# Designing a minibinder against SSC5D

The target is soluble scavenger receptor cysteine-rich domain-containing protein SSC5D.

Target sequence: MTTSITETGVLVGSTTRCSGRVEVFHSGQWGTVCDYDWDLSDAEVVCRQLGCREALSAPGDAHFGQGSGVIWLNNVLCGGTESTLMDCQHQGFGIHNCGHQDDAGVVCKHMCTNGKYN

Starting binder sequence: ESESLEEEKGRRPVTEEEFRELAREGIEEAAKEHPELLNAKDPEEVVREKVKIFRKAQLRVFFAKYANKGAMPPRPSEEFIKIMIEEFKKAIQ

The two are predicted to dock like this:
Amino acid sequence: MTTSITETGVLVGSTTRCSGRVEVFHSGQWGTVCDYDWDLSDAEVVCRQLGCREALSAPGDAHFGQGSGVIWLNNVLCGGTESTLMDCQHQGFGIHNCGHQDDAGVVCKHMCTNGKYN
Amino acid sequence: ESESLEEEKGRRPVTEEEFRELAREGIEEAAKEHPELLNAKDPEEVVREKVKIFRKAQLRVFFAKYANKGAMPPRPSEEFIKIMIEEFKKAIQ
Repeated sequence: MTTSITETGVLVGSTTRCSGRVEVFHSGQWGTVCDYDWDLSDAEVVCRQLGCREALSAPGDAHFGQGSGVIWLNNVLCGGTESTLMDCQHQGFGIHNCGHQDDAGVVCKHMCTNGKYN
Repeated sequence: ESESLEEEKGRRPVTEEEFRELAREGIEEAAKEHPELLNAKDPEEVVREKVKIFRKAQLRVFFAKYANKGAMPPRPSEEFIKIMIEEFKKAIQ
């Protein structure tokens, strides 16, 4: 069990706070996002939702490891300005033709909120 | 077996007629942002080189008109490319 993430729990499977497999909470369950048509515009929304800096990539093919259980989202089509991933168009919760080998992730630039880099 | 997986999820693939309409409208959507596409010398080359542009436009149309009708978008395939080329040729005359 990892607590790798913010209280929202949207990124799993990485040692940094601003990269990992995307998971969403719906109907009392965490689930993953399918990488079908997953792109940088979708990652931008996730990165912004988490308080991270701009998205660097939107890796698929379970780059950060396969999740388990429910796959919640598929064919996510964010414009890039949405406040949360849940505000983007998608097929409906649990509607997919995917497996966990298709789990989507993000890589965002980190935010330094309390430290100095200079 | 990928076809049976799609049917098992309670969504149907678009019909060929829906696919052609989606392709035509997706081309129109892509041309709004990339009007230079319509000046192509070689339609097949343009469709194959710019497949991502056409695909994103197609998905925008799909969500506007087909997603709430219980459909799944077409998968990229050689048949997808052939239909896109046919519709693109019609669009540029």

All structures and binding effects described here come from computation, not measurement.

## L59K and F63R

In what direction, if any, would L59K with F63R move binding to the target?

Prediction: Downward. In the starting binder, Leu59 and Phe63 of helix 4 both rest against the target's Leu77, with Leu59 also reaching target Asp37 and Phe63 reaching target Gln89 and His90. The mutant cannot be placed reliably on the target. Two positive charges probably suit this leucine-centred patch poorly, though neither can be blamed alone. The starting design remains the baseline.

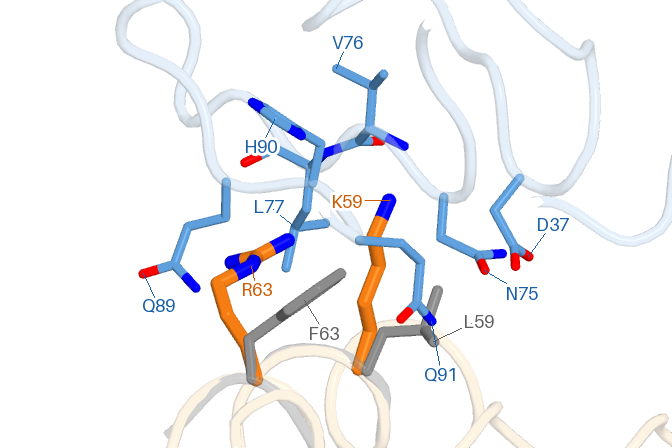
L59K and F63R laid onto the starting pose, with old side chains in gray, new ones in orange, and target residues including Asp37, Leu77 and His90 in blue. The close-ups each come from a single predicted structure, whose polar contacts are dashed; the text counts only contacts that most of the models share.

## P73F

Is binding lost with P73F?

Prediction: No, it is gained, and by a wide margin. Both proline and phenylalanine in this binder loop lie against the target's Asn75, but the pose shifts. Binder Lys56 gains a hydrogen bond to the backbone of target Asp37, contact with Asp39 and a salt bridge to Asp42. The benefit may come from reseating the binder once the rigid proline is gone. This mutant becomes the baseline.

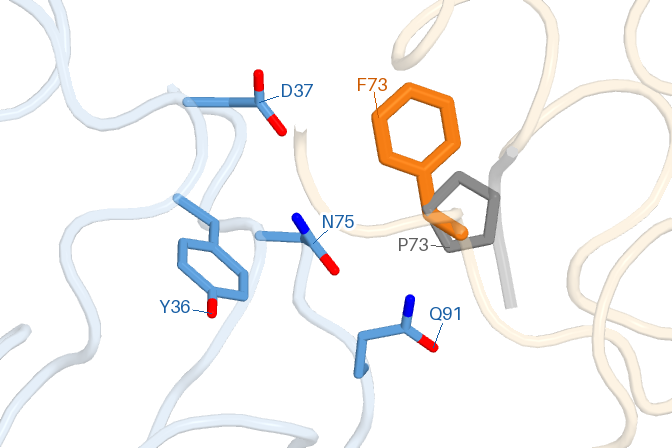
P73F beside target Tyr36, Asp37, Asn75 and Gln91.

## K56Q

Can you predict the direction in which K56Q shifts affinity?

Prediction: Neither direction; affinity is likely about the same. Binder Lys56 forms salt bridges with target Asp39 and Asp42, hydrogen-bonds to the backbones of Asp37 and Val76, and touches Leu77. Glutamine keeps the Asp37 bond and hydrogen-bonds to Asp39, suggesting that a neutral donor can stand in for the charge. The baseline keeps lysine.

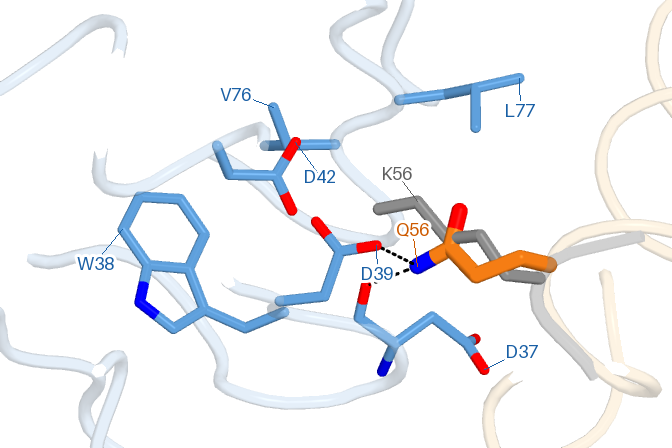
K56Q among target Asp37, Asp39, Asp42 and Leu77.

## A71Y and F73R

Which way, if any, would A71Y with F73R move binding?

Prediction: It stays roughly put. Binder residue 71 only grazes the target's Gln91, whether alanine or tyrosine. Binder Arg73 still lies against target Asn75, adds a salt bridge to Asp37 and uses its backbone to hydrogen-bond to Asn97. These extra contacts bring no net gain, but position 73 apparently need not be aromatic. Neither substitution is kept.

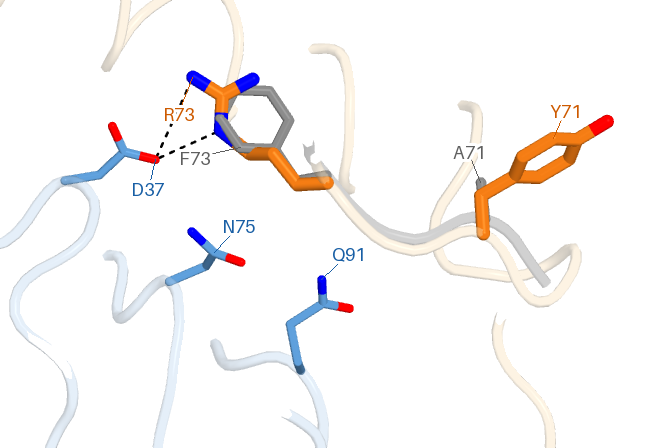
F73R and A71Y near target Asp37, Asn75 and Gln91.

## R55M and K56L

Is binding lost with R55M and K56L?

Prediction: Yes, it declines sharply. In the baseline, binder Arg55 pairs with target Asp37, and binder Lys56 with target Asp39 and Asp42. No dependable bound arrangement emerges for the mutant. Methionine and leucine offer these carboxylates neither charge nor side-chain hydrogen-bond donors, which probably explains the loss. The baseline stands.

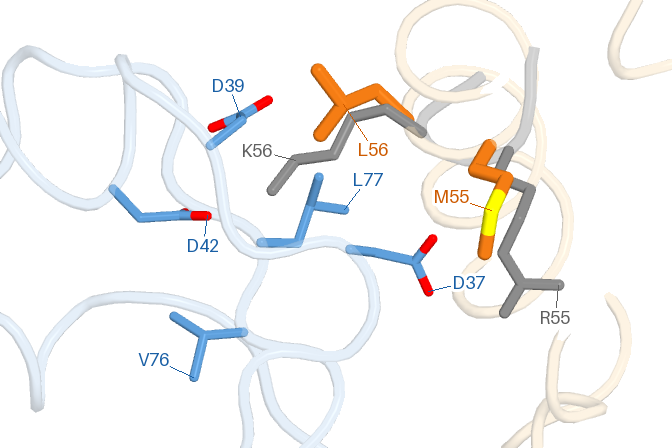
K56L and R55M laid onto the baseline pose, near target Asp37, Asp39 and Asp42.

## K56Y

In which direction would you expect K56Y to shift affinity?

Prediction: Downward; affinity likely drops. Binder Tyr56 keeps the contact with the target's Leu77 but makes none of lysine's salt bridges or hydrogen bonds. Unlike flexible glutamine, the bulky ring seems unable to present a donor to the acidic patch. Lysine stays.

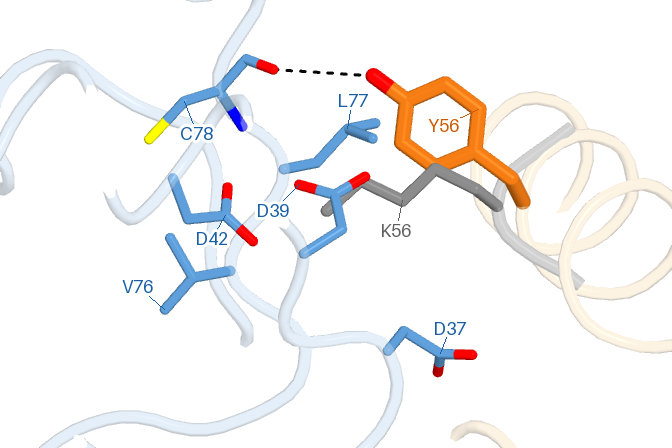
K56Y with target Asp37, Asp39, Asp42 and Leu77.

## F62I

In what direction, if any, would F62I move binding?

Prediction: Downward. Phe62, on the binder's helix 4, only brushes the target's Gln91, and isoleucine makes no lasting contact with the target. Binder Leu59 meanwhile gains contact with target Asp37. Such small changes do not readily explain the decline. The baseline keeps phenylalanine.

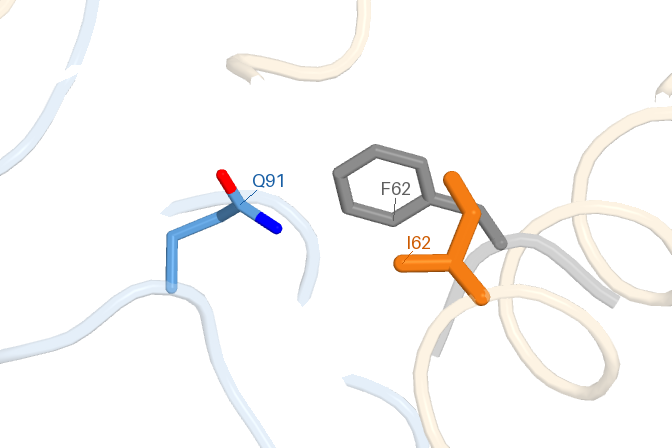
F62I beside target Gln91.

## K56A and F62Q

Is binding lost with K56A and F62Q?

Prediction: Yes, it declines. Binder Ala56 gives up lysine's polar contacts and scarcely reaches the target's Leu77. Binder Gln62 forms a hydrogen bond to target Gln91, which phenylalanine only brushes. Leaving the aspartates without their partner is a plausible cost, though removing the ring may also contribute. Both substitutions are dropped.

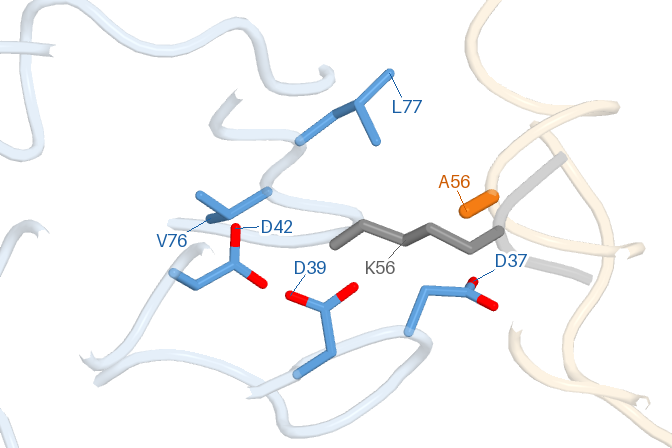
K56A near target Asp37, Asp39, Asp42 and Leu77.

## E3L and R11V

Can you predict how E3L with R11V shifts affinity?

Prediction: Upward; affinity likely rises. Binder Arg11, in a loop, hydrogen-bonds to the target's Gln91 and leans on Ile95. Valine keeps only the Ile95 contact, while binder Phe62 settles against target Gln91. Binder position 3 has no persistent target contact before or after. A compact nonpolar residue may suit Ile95 and leave Gln91 free for the ring, but the substitutions are not tested separately. Both enter the baseline.

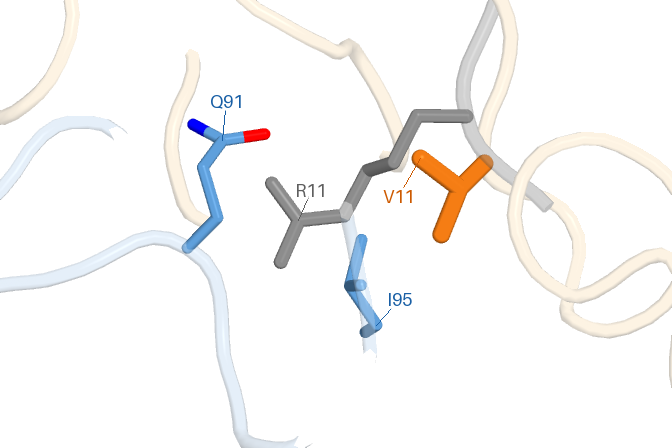
R11V beside target Gln91 and Ile95.

## M72H and R75H

Which way, if any, would M72H with R75H move binding?

Prediction: Downward. Binder Met72 lies along the target's Ile95, His96 and Asn97, whereas His72 leaves that loop for target Gln91. Binder His75 retains arginine's contacts with target Tyr36 and Asn97 and adds hydrogen bonds to both. Losing methionine's nonpolar fit may outweigh those bonds, although either substitution could be responsible. The baseline is unchanged.

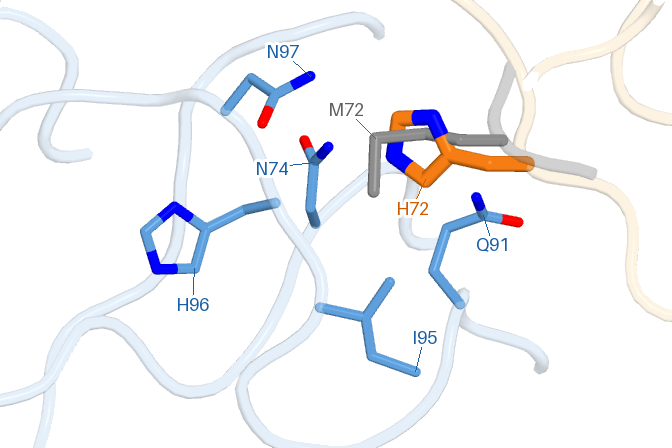
M72H near target Gln91, Ile95, His96 and Asn97.

## F62N

Is binding lost with F62N?

Prediction: Yes, it falls steeply. In the current baseline, binder Phe62 rests against the target's Gln91, which the shorter asparagine hardly reaches. Taken with the isoleucine result, this suggests that a broad, flat ring serves here better than a small polar or branched side chain. Phenylalanine stays.

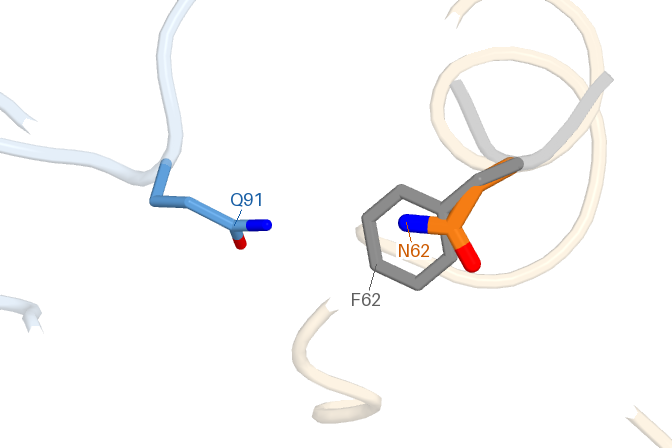
F62N beside target Gln91.

## F19Q and A67G

In which direction would you expect F19Q with A67G to shift affinity?

Prediction: Upward; affinity likely rises. Neither binder position, 19 in helix 2 or 67 in a loop, engages the target consistently before or after. Binder Lys56 even loses its salt bridge to target Asp42 and its hydrogen bonds to the backbones of Asp37 and Val76. The contacts do not explain the gain. Both substitutions join the baseline.

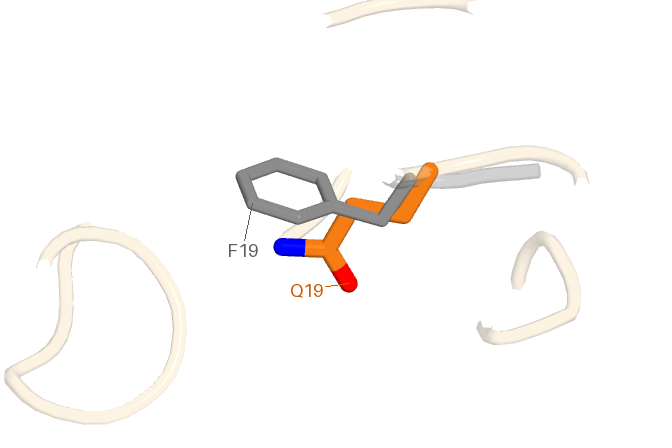
F19Q, with no target residue close enough to be drawn.

## R75W

In what direction, if any, would R75W move binding?

Prediction: Downward. Binder Trp75 keeps arginine's contacts with the target's Tyr36 and Asn97 and adds His96, while binder Lys56 recovers its lost bonds. However, binder Met72 loses target His96 and Asn97, and binder Phe62 no longer rests on target Gln91. The large indole may displace more useful contacts than it supplies. Arginine stays.

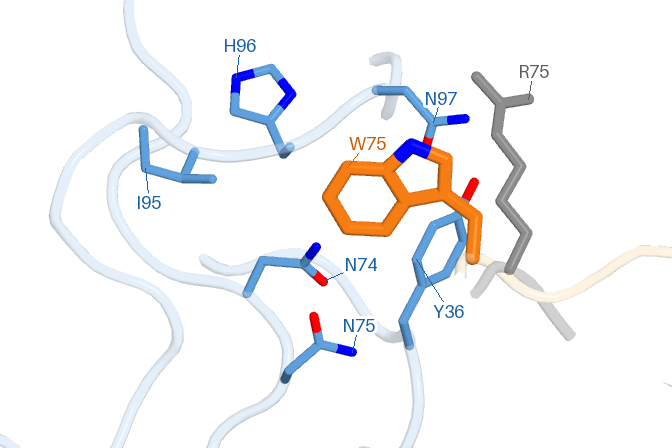
R75W among target Tyr36, Ile95, His96 and Asn97.

## F62L and R75T

Is binding lost with F62L and R75T?

Prediction: Yes, it declines. Binder Leu62 only skims the target's Gln91, and binder Thr75 reaches target Tyr36 but no longer Asn97. Binder Met72 also parts from target Ile95. Binder Lys56 again recovers its bonds, which apparently cannot offset the thinner packing of two smaller side chains. Neither substitution is kept.

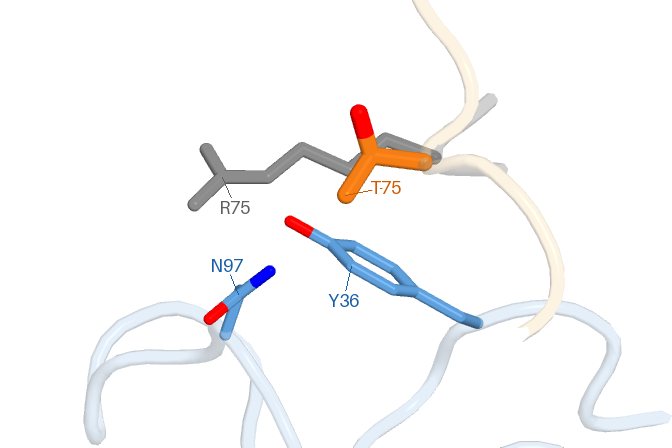
R75T beside target Tyr36 and Asn97.

## L38I and F73P

Can you predict how L38I with F73P shifts affinity?

Prediction: Downward; affinity likely drops a long way. Binder position 38, in helix 3, has no stable target contact with either side chain. Binder Pro73 still meets the target's Asn75, but target Gln91 loses its packing with binder Phe62 and its hydrogen bond to the backbone of binder Ala71, touching binder Phe63 instead. Given the earlier P73F result, proline's constraint on the loop is the likelier cause. The baseline holds.

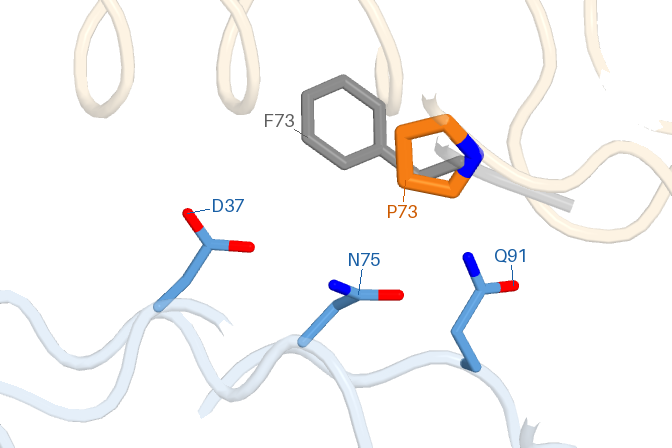
F73P near target Asp37, Asn75 and Gln91.

## R60H and M72I

Which way, if any, would R60H with M72I move binding?

Prediction: Neither way; it stays about level. On the binder's helix 4, His60 sits against the target's Leu77, which arginine only grazes. Binder Ile72 covers target Ile95, His96 and Asn97 just as methionine does, suggesting that another nonpolar side chain can fill this role. The baseline is retained.

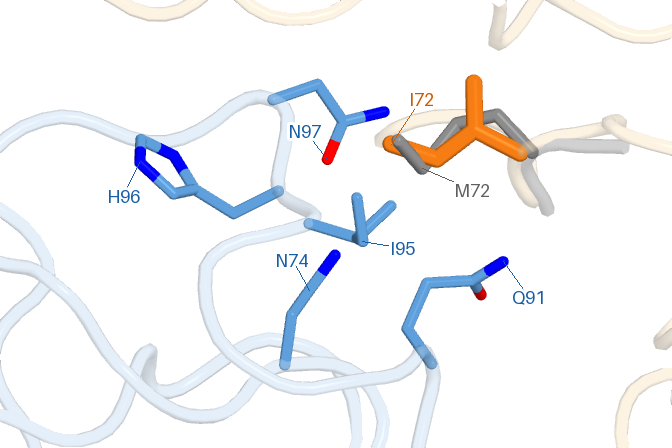
M72I near target Gln91, Ile95, His96 and Asn97.

## Which design comes out best?

The best design carries P73F, E3L, R11V, F19Q and A67G. It is predicted to bind far better than the starting design, with a confidently modelled interface.

Final binder sequence: ESLSLEEEKGVRPVTEEEQRELAREGIEEAAKEHPELLNAKDPEEVVREKVKIFRKAQLRVFFAKYGNKGAMFPRPSEEFIKIMIEEFKKAIQ

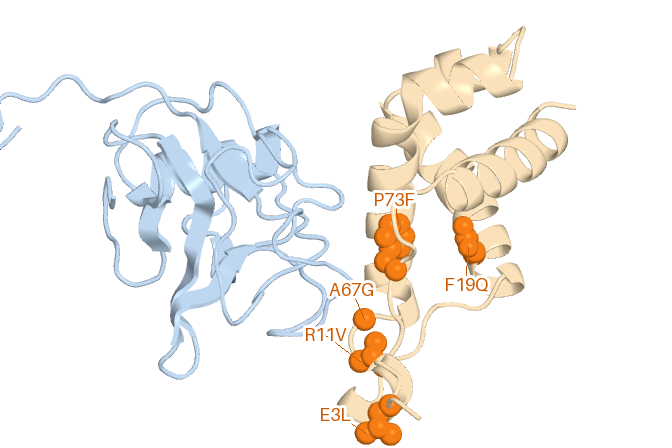
The whole final complex, with the target in pale blue, the binder in pale orange, and side chains that differ from the start as orange spheres.

## What does this target want from a binder?

The predictions favor a helix 4 that serves both an acidic patch and a nonpolar one. Binder Arg55 and Lys56 pair with target Asp37 and Asp39. Position 56 seems to need a flexible hydrogen-bond donor, since glutamine matches lysine and tyrosine does not. Binder Leu59 and Phe63 cover target Leu77, and binder Phe62, against target Gln91, fares better than every mutant that replaces it.

In the binder's loops, the predictions favor methionine or isoleucine at 72 along target Ile95 to Asn97, and arginine at 75 across target Tyr36 and Asn97. At binder position 73, against target Asn75, phenylalanine does far better than proline, and arginine appears tolerated. Binder Val11 on target Ile95 and the substitutions away from the interface are supported only as the pairs tested.

The changes to avoid in the binder are making 55 and 56 both nonpolar, putting positive charges at both 59 and 63, shrinking 62, and placing proline at 73 or tryptophan at 75. Extra hydrogen bonds and salt bridges do not by themselves promise better predicted binding, especially when the packing of binder Phe62 or Met72 is lost in exchange.